# Design review: a minibinder for UPF0225 protein DRQ32_06130

The target was the bacterial UPF0225 protein DRQ32_06130.

Target sequence: MSPAERCPCGTDMSYDECCGPLHRGEQRAEGAEELMLARYSAFVKGEVDFIIETSHPDRRQDLKREELEAWSKESTWHGLEMLEALDGDPGDSQGIIEFIARYTNSDGEDIEHHEKALFQFVKGHWYFVDGAPARQEPFVRDDDKVGRNDPCPCGSGKKYKKCCGKAAGAEAS

Starting binder: DEEMERRQEEFLENEENYEMFWDRFERSYRKQRRRQGGEPDYEEYEEFRERFLRYFYIVMARRIRRRMLRRLRRR

Structure prediction before any mutation:
């Protein structure tokens, strides 16, 4: 099997055996992690209908097809790294999938999109509900190794000691 | 590289991992099916088994591979 036929989600299977059946509506995702893999593949392949249809019904009204198409088409996708799955197996009602998607945007900037994504199982289907940035996790660790005078990793433009470093001992939420 | 492949094969061949994932998947299936009543016939059950095997290769084997790769990188 040629590398060009391999599924973008990073399995050793071909697209037609892995995410293709989901994109074509022939099968449904059995769990949240499978859906996340298929949604990433959909961005790579330009399968925007799949992205919209697998978004929670309460969130679809906020989606703009043109923006999704532009993001998919104008990005150069480099890969998906699955970090953690909390629940989201068959039989669960929800799951949280932590991942990093890497791409180069239309301006030529290399992006590491690190997210914890919430999925829910509703009436026989898994849906993407919402995501939260995971950039502040110690794994990226500029927090653990950031000098007091370094720029804050939160992106405020302030020095760490004047920003996140000031709140480090007191903040509960 | 050859050591990584051998360890991955050992994880995938580990009957305990397979049984654990199968039991969870089957319980979920039977729980969802309970409203219909009765037992699935042979053909319906075999289709369910094929769904499990596909899911296992796409998701569960990948999780096992991630864990094995992390162990090898620790030296």
């Amino acid at each position: 099997m040629s590398p060009a036929e391999r599924c973008p989600c990073g399995t050793d299977m071909s697209y037609d055996e892995c995410c293709g059946p989901l994109h074509r509506g022939e099968q449904r995702a059995e769990g949240a992690e499978e859906l996340m893999l298929a949604r990433y593949s959909a961005f790579v392949k330009g399968e925007v209908d799949f992205i919209i249809e697998t978004s929670h019904p309460d969130r679809r009204q906020d989606l703009k097809r043109e923006e999704l198409e532009a993001w998919s088409k104008e990005s150069t996708w480099h890969g998906l790294e699955m970090l953690e799955a909390l629940d989201g197996d068959p039989g669960d009602s929800q799951g949280i999938i932590e991942f990093i998607a890497r791409y180069t945007n239309s301006d030529g900037e290399d992006i590491e999109h690190h997210e914890k994504a919430l999925f829910q199982f509703v009436k026989g289907h898994w849906y993407f509900v919402d995501g939260a940035p995971a950039r502040q996790e110690p794994f990226v660790r500029d927090d653990d190794k950031v000098g007091r005078n370094d720029p804050c990793p939160c992106g405020s433009g302030k020095k760490y000691k004047k920003c996140c470093g000031k709140a480090a001992g007191a903040e509960a939420s | 590289d050859e050591e990584m492949e051998r360890r991955q094969e050992e994880f995938l061949e580990n009957e305990e991992n397979y049984e654990m994932f199968w039991d969870r998947f089957e319980r979920s299936y039977r729980k969802q099916r309970r409203r219909q009543g009765g037992e699935p016939d042979y053909e319906e059950y075999e289709e369910f088994r094929e769904r499990f095997l596909r899911y296992f290769y796409i998701v569960m084997a990948r999780r096992i591979r991630r864990r094995m790769l992390r162990r090898l990188r620790r030296r």

All structures and binding outcomes here were predicted by computation, and none was measured.

## Trial 1: Tyr55Met

Tyr55, in the binder's third helix, lay against target Glu30 and Pro90 and hydrogen-bonded to Asp89. Predicted affinity for Tyr55Met was severely compromised relative to the starting design. The variant could not be placed reliably on the target, so the cause remained unclear. The starting design stayed the incumbent.

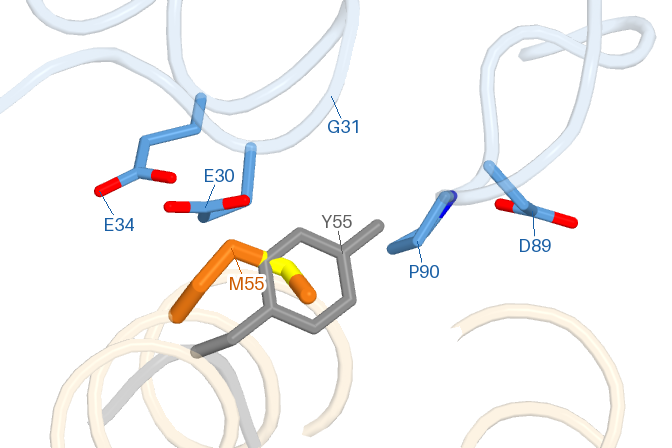
Tyr55Met beside target Glu30, Glu34, Asp89 and Pro90, with the old side chain gray, the new one orange and target residues blue. Dashes in these pictures mark polar contacts in a single prediction; the text goes by what most predictions agree on, which may be fewer bonds.

## Trial 2: Tyr55Met + Arg65Asn

The same change was paired with Arg65Asn, at a third-helix position lacking any stable target contact. With both made, predicted binding went up, and the pair became the incumbent.

The binder shifted, setting Met55 against target Glu30, Glu34 and Pro90. Binder Met4 reached target Met13, and binder Ser28 and Lys31 gained contacts with the target's Pro90–Gly91 loop, although salt bridges from binder Arg63 and Arg66 were lost. Arg65Asn evidently rescued Met55, but it made no stable contact that would explain how.

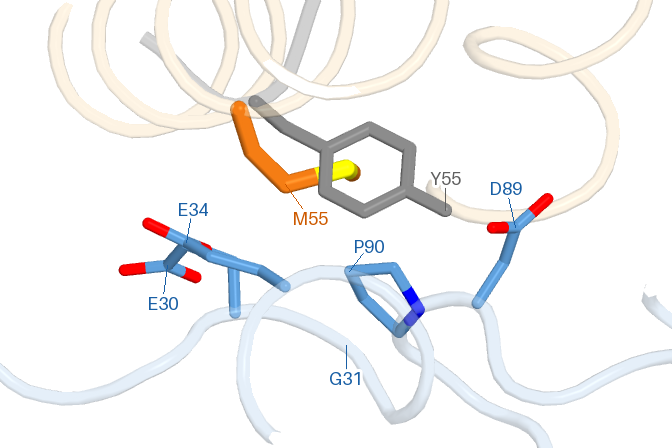
Tyr55Met near target Glu30, Glu34 and Pro90, with the old binder overlaid on the new pose.

## Trial 3: Glu16Gly

Glu16, in the binder's second helix, had no lasting contact with the target. The Glu16Gly variant's computed affinity sank far below the incumbent's, and no dependable pose emerged. Flexible glycine may have destabilized a helix that carried interface residues farther along.

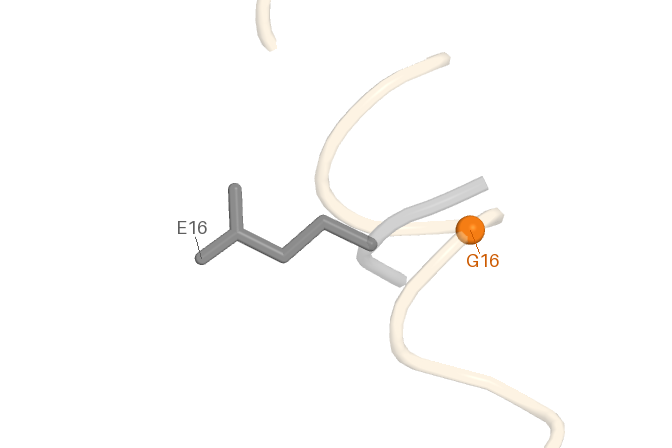
Glu16Gly overlaid on the earlier pose, with no target residue near enough to draw.

## Trial 4: Met55Tyr

This change restored tyrosine where binder Met55 touched target Glu30, Glu34 and Pro90. Modelled binding after Met55Tyr was much weaker.

Tyrosine touched the same residues, but the binder shifted and lost the contacts its Met4, Ser28 and Lys31 had gained. Flexible methionine probably suited that arrangement better than a rigid ring. The gain in trial 2 had thus required both changes, and both stayed.

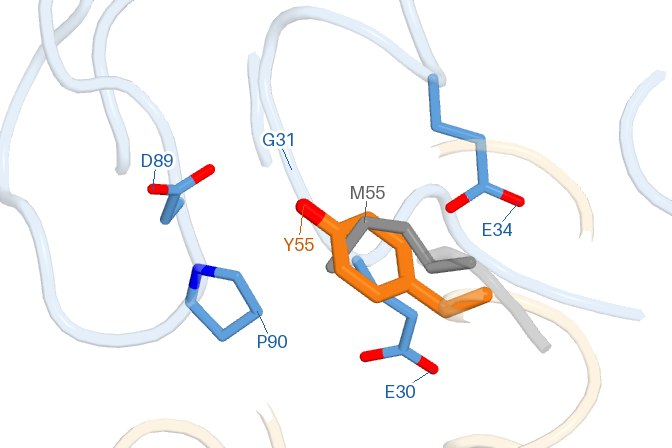
Met55Tyr beside target Glu30, Glu34, Asp89 and Pro90.

## Trial 5: Gln32Ile

Gln32, in the binder's second helix, only grazed target Pro90 and Gly91. The predicted effect of Gln32Ile on binding was an improvement, and it was carried forward. Isoleucine settled against both residues, probably because a nonpolar side chain covered the proline ring and neighboring glycine better than an amide did.

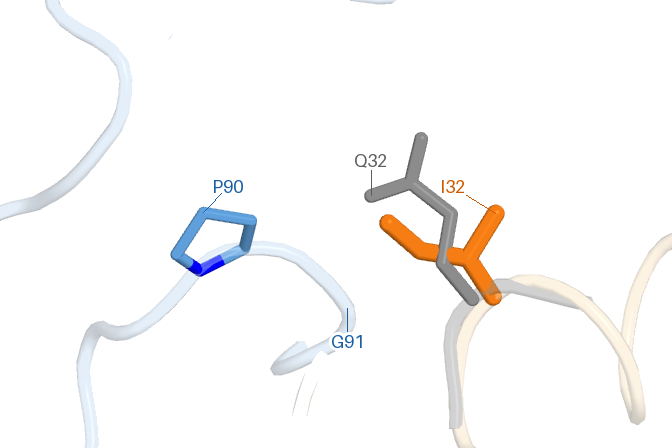
Gln32Ile near target Pro90 and Gly91, with the old binder overlaid on the new pose.

## Trial 6: Ile58Val

Ile58, in the binder's third helix, rested on target Met13 and Cys18. In the predictions, Ile58Val behaved about like the incumbent. The shorter valine kept only the Cys18 contact, suggesting that reaching Met13 from here was dispensable. Ile58 was retained.

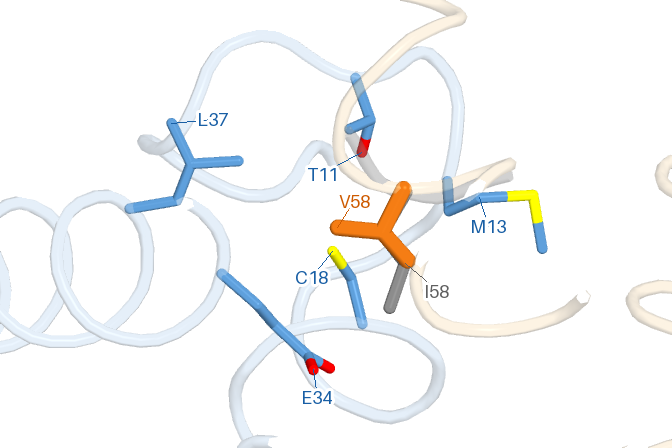
Ile58Val among target Thr11, Met13, Cys18, Glu34 and Leu37.

## Trial 7: Met20Phe + Arg62Phe

Binder Met20, in the second helix, had no stable target partner. Arg62, in the third, hydrogen-bonded to the backbone of target Cys9 and Leu80 and lay against Thr11 and Leu37. Predicted affinity with phenylalanine at both positions was badly compromised.

No reliable pose was found. Phenylalanine's side chain cannot donate those hydrogen bonds, a plausible cause, though Met20Phe may also have contributed.

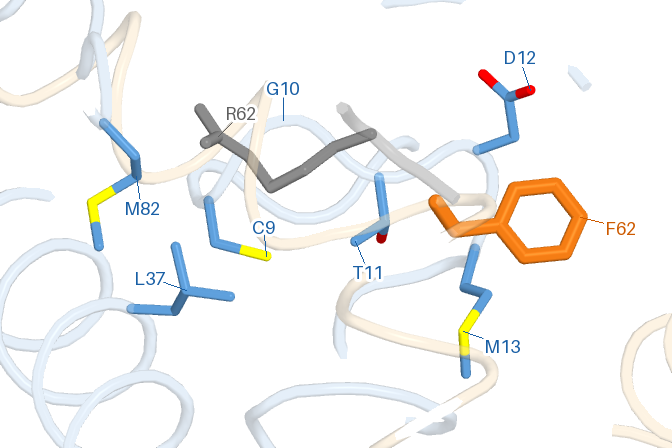
Arg62Phe overlaid on the earlier pose, near target Cys9, Thr11, Leu37 and Met82.

## Trial 8: Asp23Thr + Arg51Tyr

Binder Asp23, in the second helix, made no lasting target contact, while Arg51, in the third, formed a salt bridge with target Glu30. With Asp23Thr + Arg51Tyr, computed binding went down sharply.

The binder adopted a different pose, with Tyr51 touching target Glu30 and hydrogen-bonding to Glu34, and binder Thr23 unengaged. Losing the charge pair may have mattered, but neither change was tested alone.

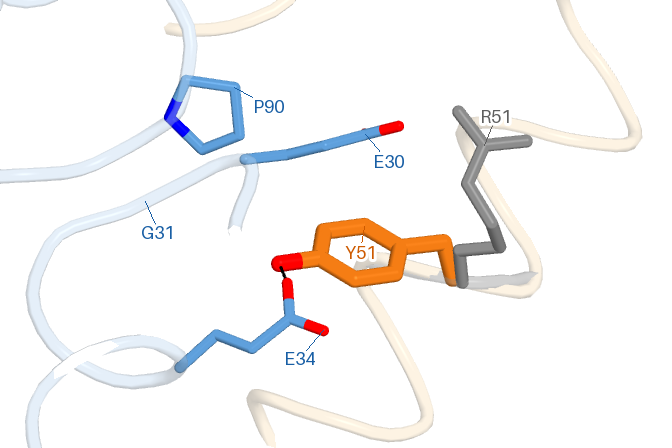
Arg51Tyr near target Glu30, Glu34 and Pro90, with the old binder overlaid on the new pose.

## Trial 9: Met4Leu + Arg24Lys + Arg66Gln

These changes fell in the binder's first, second and third helices, respectively. Met4 touched target Met13, Arg24 paired with target Asp89, and Arg66 lay against target Glu81. The variant's predicted affinity rose above the incumbent's, and all three changes were kept.

Leu4 and Lys24 preserved the old contacts, while Gln66 stayed against target Glu81 and added a hydrogen bond to the Met82 backbone. Binder Arg70 gained a salt bridge to target Glu81, and binder Arg62 settled against target Cys9 and Gly10. Closer engagement of the target's strand at Glu81–Met82 was a plausible reason, though this trial isolated no single change.

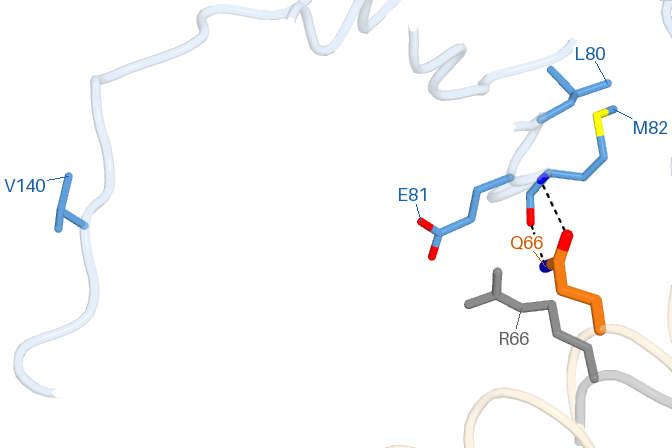
Arg66Gln beside target Leu80, Glu81 and Met82.

## Trial 10: Lys31Ala

Lys31, in the binder's second helix, touched target Gly91 and formed a salt bridge with Asp92. Expected binding after Lys31Ala was about the same. Alanine kept only the Gly91 contact, so the salt bridge probably contributed little. The incumbent kept its lysine.

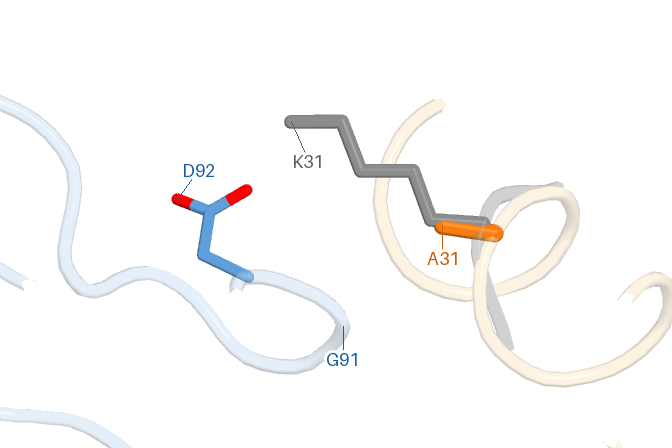
Lys31Ala beside target Gly91 and Asp92.

## Trial 11: Met55Tyr + Arg62Ala

On the binder's third helix, Met55 touched target Glu30, Glu34 and Pro90. Binder Arg62 bonded to the backbone of target Cys9 and Leu80 and also contacted Gly10, Thr11 and Leu37. The predicted effect of Met55Tyr + Arg62Ala was a large reduction in binding.

The variant had no trustworthy placement. Alanine could not replace arginine's hydrogen bonds, but Met55Tyr had already been costly alone, leaving the share of Arg62Ala unknown.

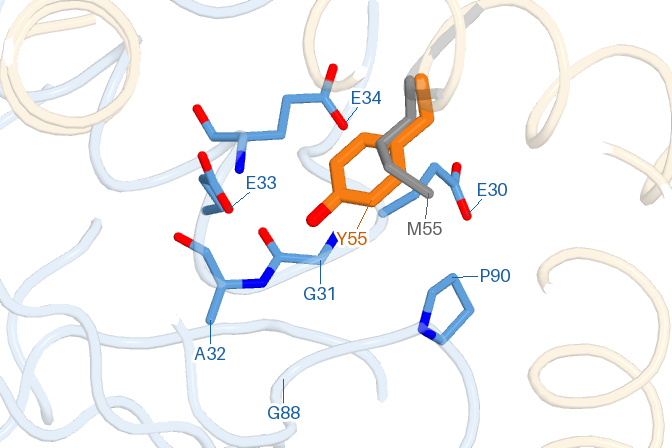
Met55Tyr overlaid on the earlier pose, near target Glu30, Glu33, Glu34 and Pro90.

## Trial 12: Glu15Pro + Arg62Lys

Binder Glu15, early in the second helix, had no stable target contact, while Arg62 bridged the backbones of target Cys9 and Leu80. Glu15Pro + Arg62Lys was predicted to be an improved binder and became the incumbent.

Lys62 kept those hydrogen bonds and traded contact with target Thr11 for Met82. Binder Ala61 picked up target Thr11 and binder Arg63 engaged target Met82, while binder Arg54 lost its bond to target Cys18. The slimmer lysine may have seated the helix better. Alternatively, Pro15, still without a target partner, may have stiffened the start of its own helix.

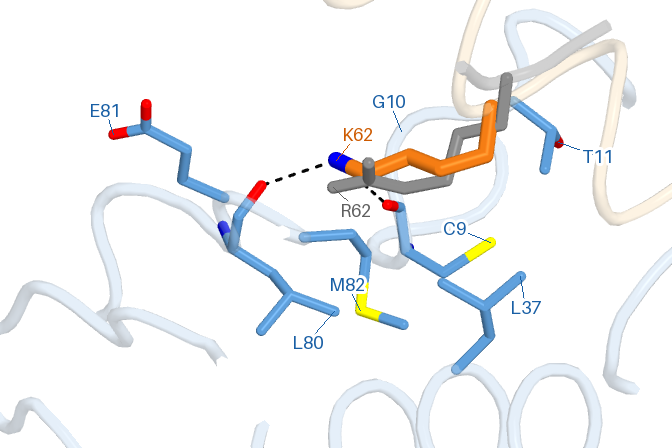
Arg62Lys among target Cys9, Gly10, Leu37, Leu80 and Met82.

## Trial 13: Ile58Thr + Ala61Met

In the binder's third helix, Ile58 rested on target Met13 and Cys18, and Ala61 on target Thr11. Computed affinity for Ile58Thr + Ala61Met was heavily compromised.

The binder took a different pose in which neither new residue held a stable contact. Since similarly sized valine had been tolerated at 58, threonine's hydroxyl may have suited this nonpolar patch poorly, though added bulk at 61 could also have contributed.

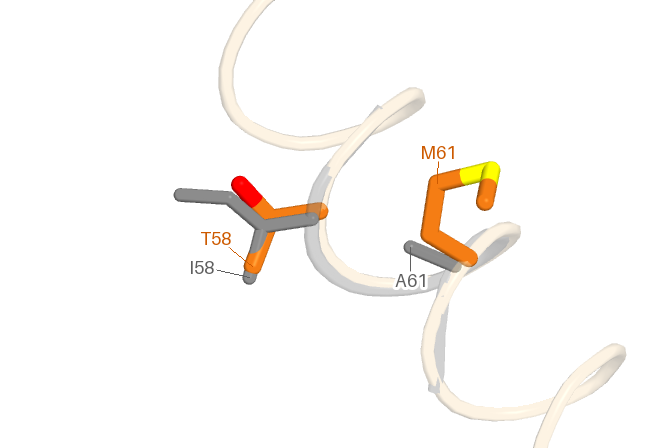
Ile58Thr + Ala61Met, with the old binder overlaid on the new pose and no target residue near enough to draw.

## Trial 14: Gln66Arg

Gln66, in the binder's third helix, lay against target Glu81 and Met82 and hydrogen-bonded to the latter's backbone. With arginine restored, predicted binding went down steeply.

Arg66 kept the hydrogen bond but not the packing, and binder Arg63 lost its hold on target Met82 and Leu83. Binder Arg54 regained its bond to target Cys18. Compact, neutral glutamine probably let this arginine-rich stretch fit the target's strand better.

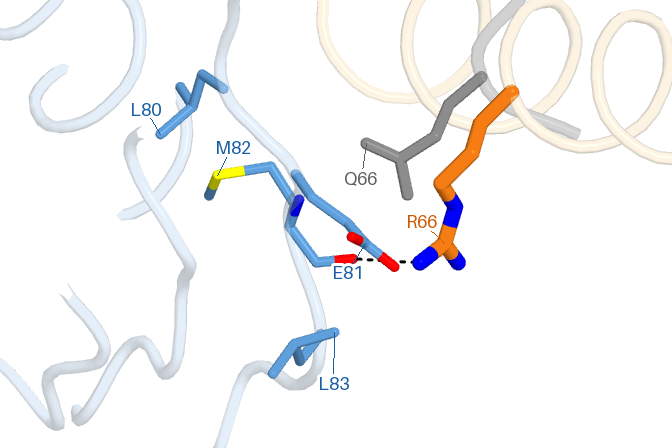
Gln66Arg beside target Leu80, Glu81, Met82 and Leu83.

## Trial 15: Trp22Glu + Lys24Arg + Ala61Met

In the binder's second helix, Trp22 had no lasting target contact and Lys24 paired with target Asp89. In the third, Ala61 touched target Thr11. The variant's modelled affinity stayed roughly level with the incumbent's, and it was not adopted.

Arg24 added a salt bridge to target Glu33 and Met61 reached target Met13, but binder Val59 lost target Glu34. Binder Glu22 stayed unengaged. Gains and losses may have cancelled. Tolerance of Met61 here made Ile58Thr the likelier cause in trial 13.

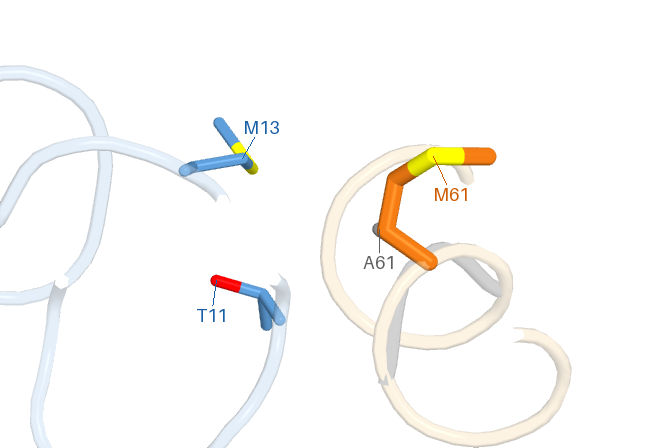
Ala61Met near target Thr11 and Met13, with the old binder overlaid on the new pose.

## The changes carried forward

The best design came from trial 12 and was predicted to bind far better than the start, with a confidently modelled interface. It carried Met4Leu + Glu15Pro + Arg24Lys + Gln32Ile + Tyr55Met + Arg62Lys + Arg65Asn + Arg66Gln.

Final binder: DEELERRQEEFLENPENYEMFWDKFERSYRKIRRRQGGEPDYEEYEEFRERFLRMFYIVMAKRINQRMLRRLRRR

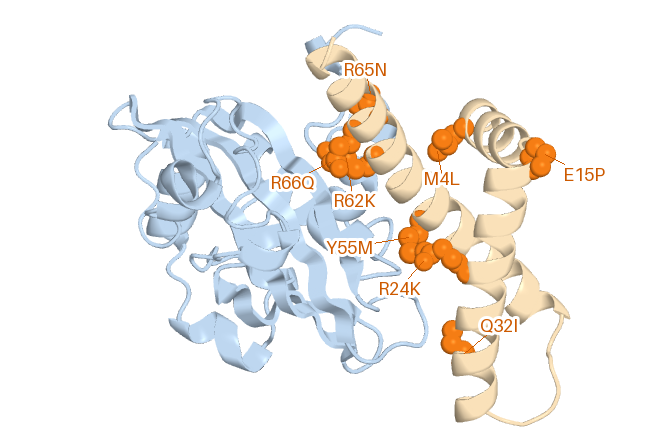
The whole final complex, with the target pale blue, the binder pale orange and side chains that differ from the start as orange spheres.

## What this target wants from a binder

The predictions favored an interface carried by the binder's third helix and supported by its second. Nonpolar side chains suited three sites: Ile32 on the target's Pro90–Gly91 loop, Met55 against target Glu30, Glu34 and Pro90, and isoleucine or valine at 58 on target Cys18. Met55 helped only alongside Asn65, which in the final model bonded to the backbone of target Gly10.

The favored design also offered hydrogen bonds from Lys62, Arg63 and Gln66 to the target's backbone at Cys9 and along the Leu80–Leu83 strand. Positive side chains at binder positions 24, 51, 54, 63 and 70 met target Asp89, Glu30, Glu34, Glu33 and Glu81, respectively, whereas the charge at binder position 31 was dispensable.

In the binder, the predictions disfavored glycine at 16, arginine at 66 and, with Asn65 present, tyrosine at 55. Tyrosine at 51, threonine at 58 and phenylalanine or alanine at 62 also looked best avoided, though each was tried only in combination.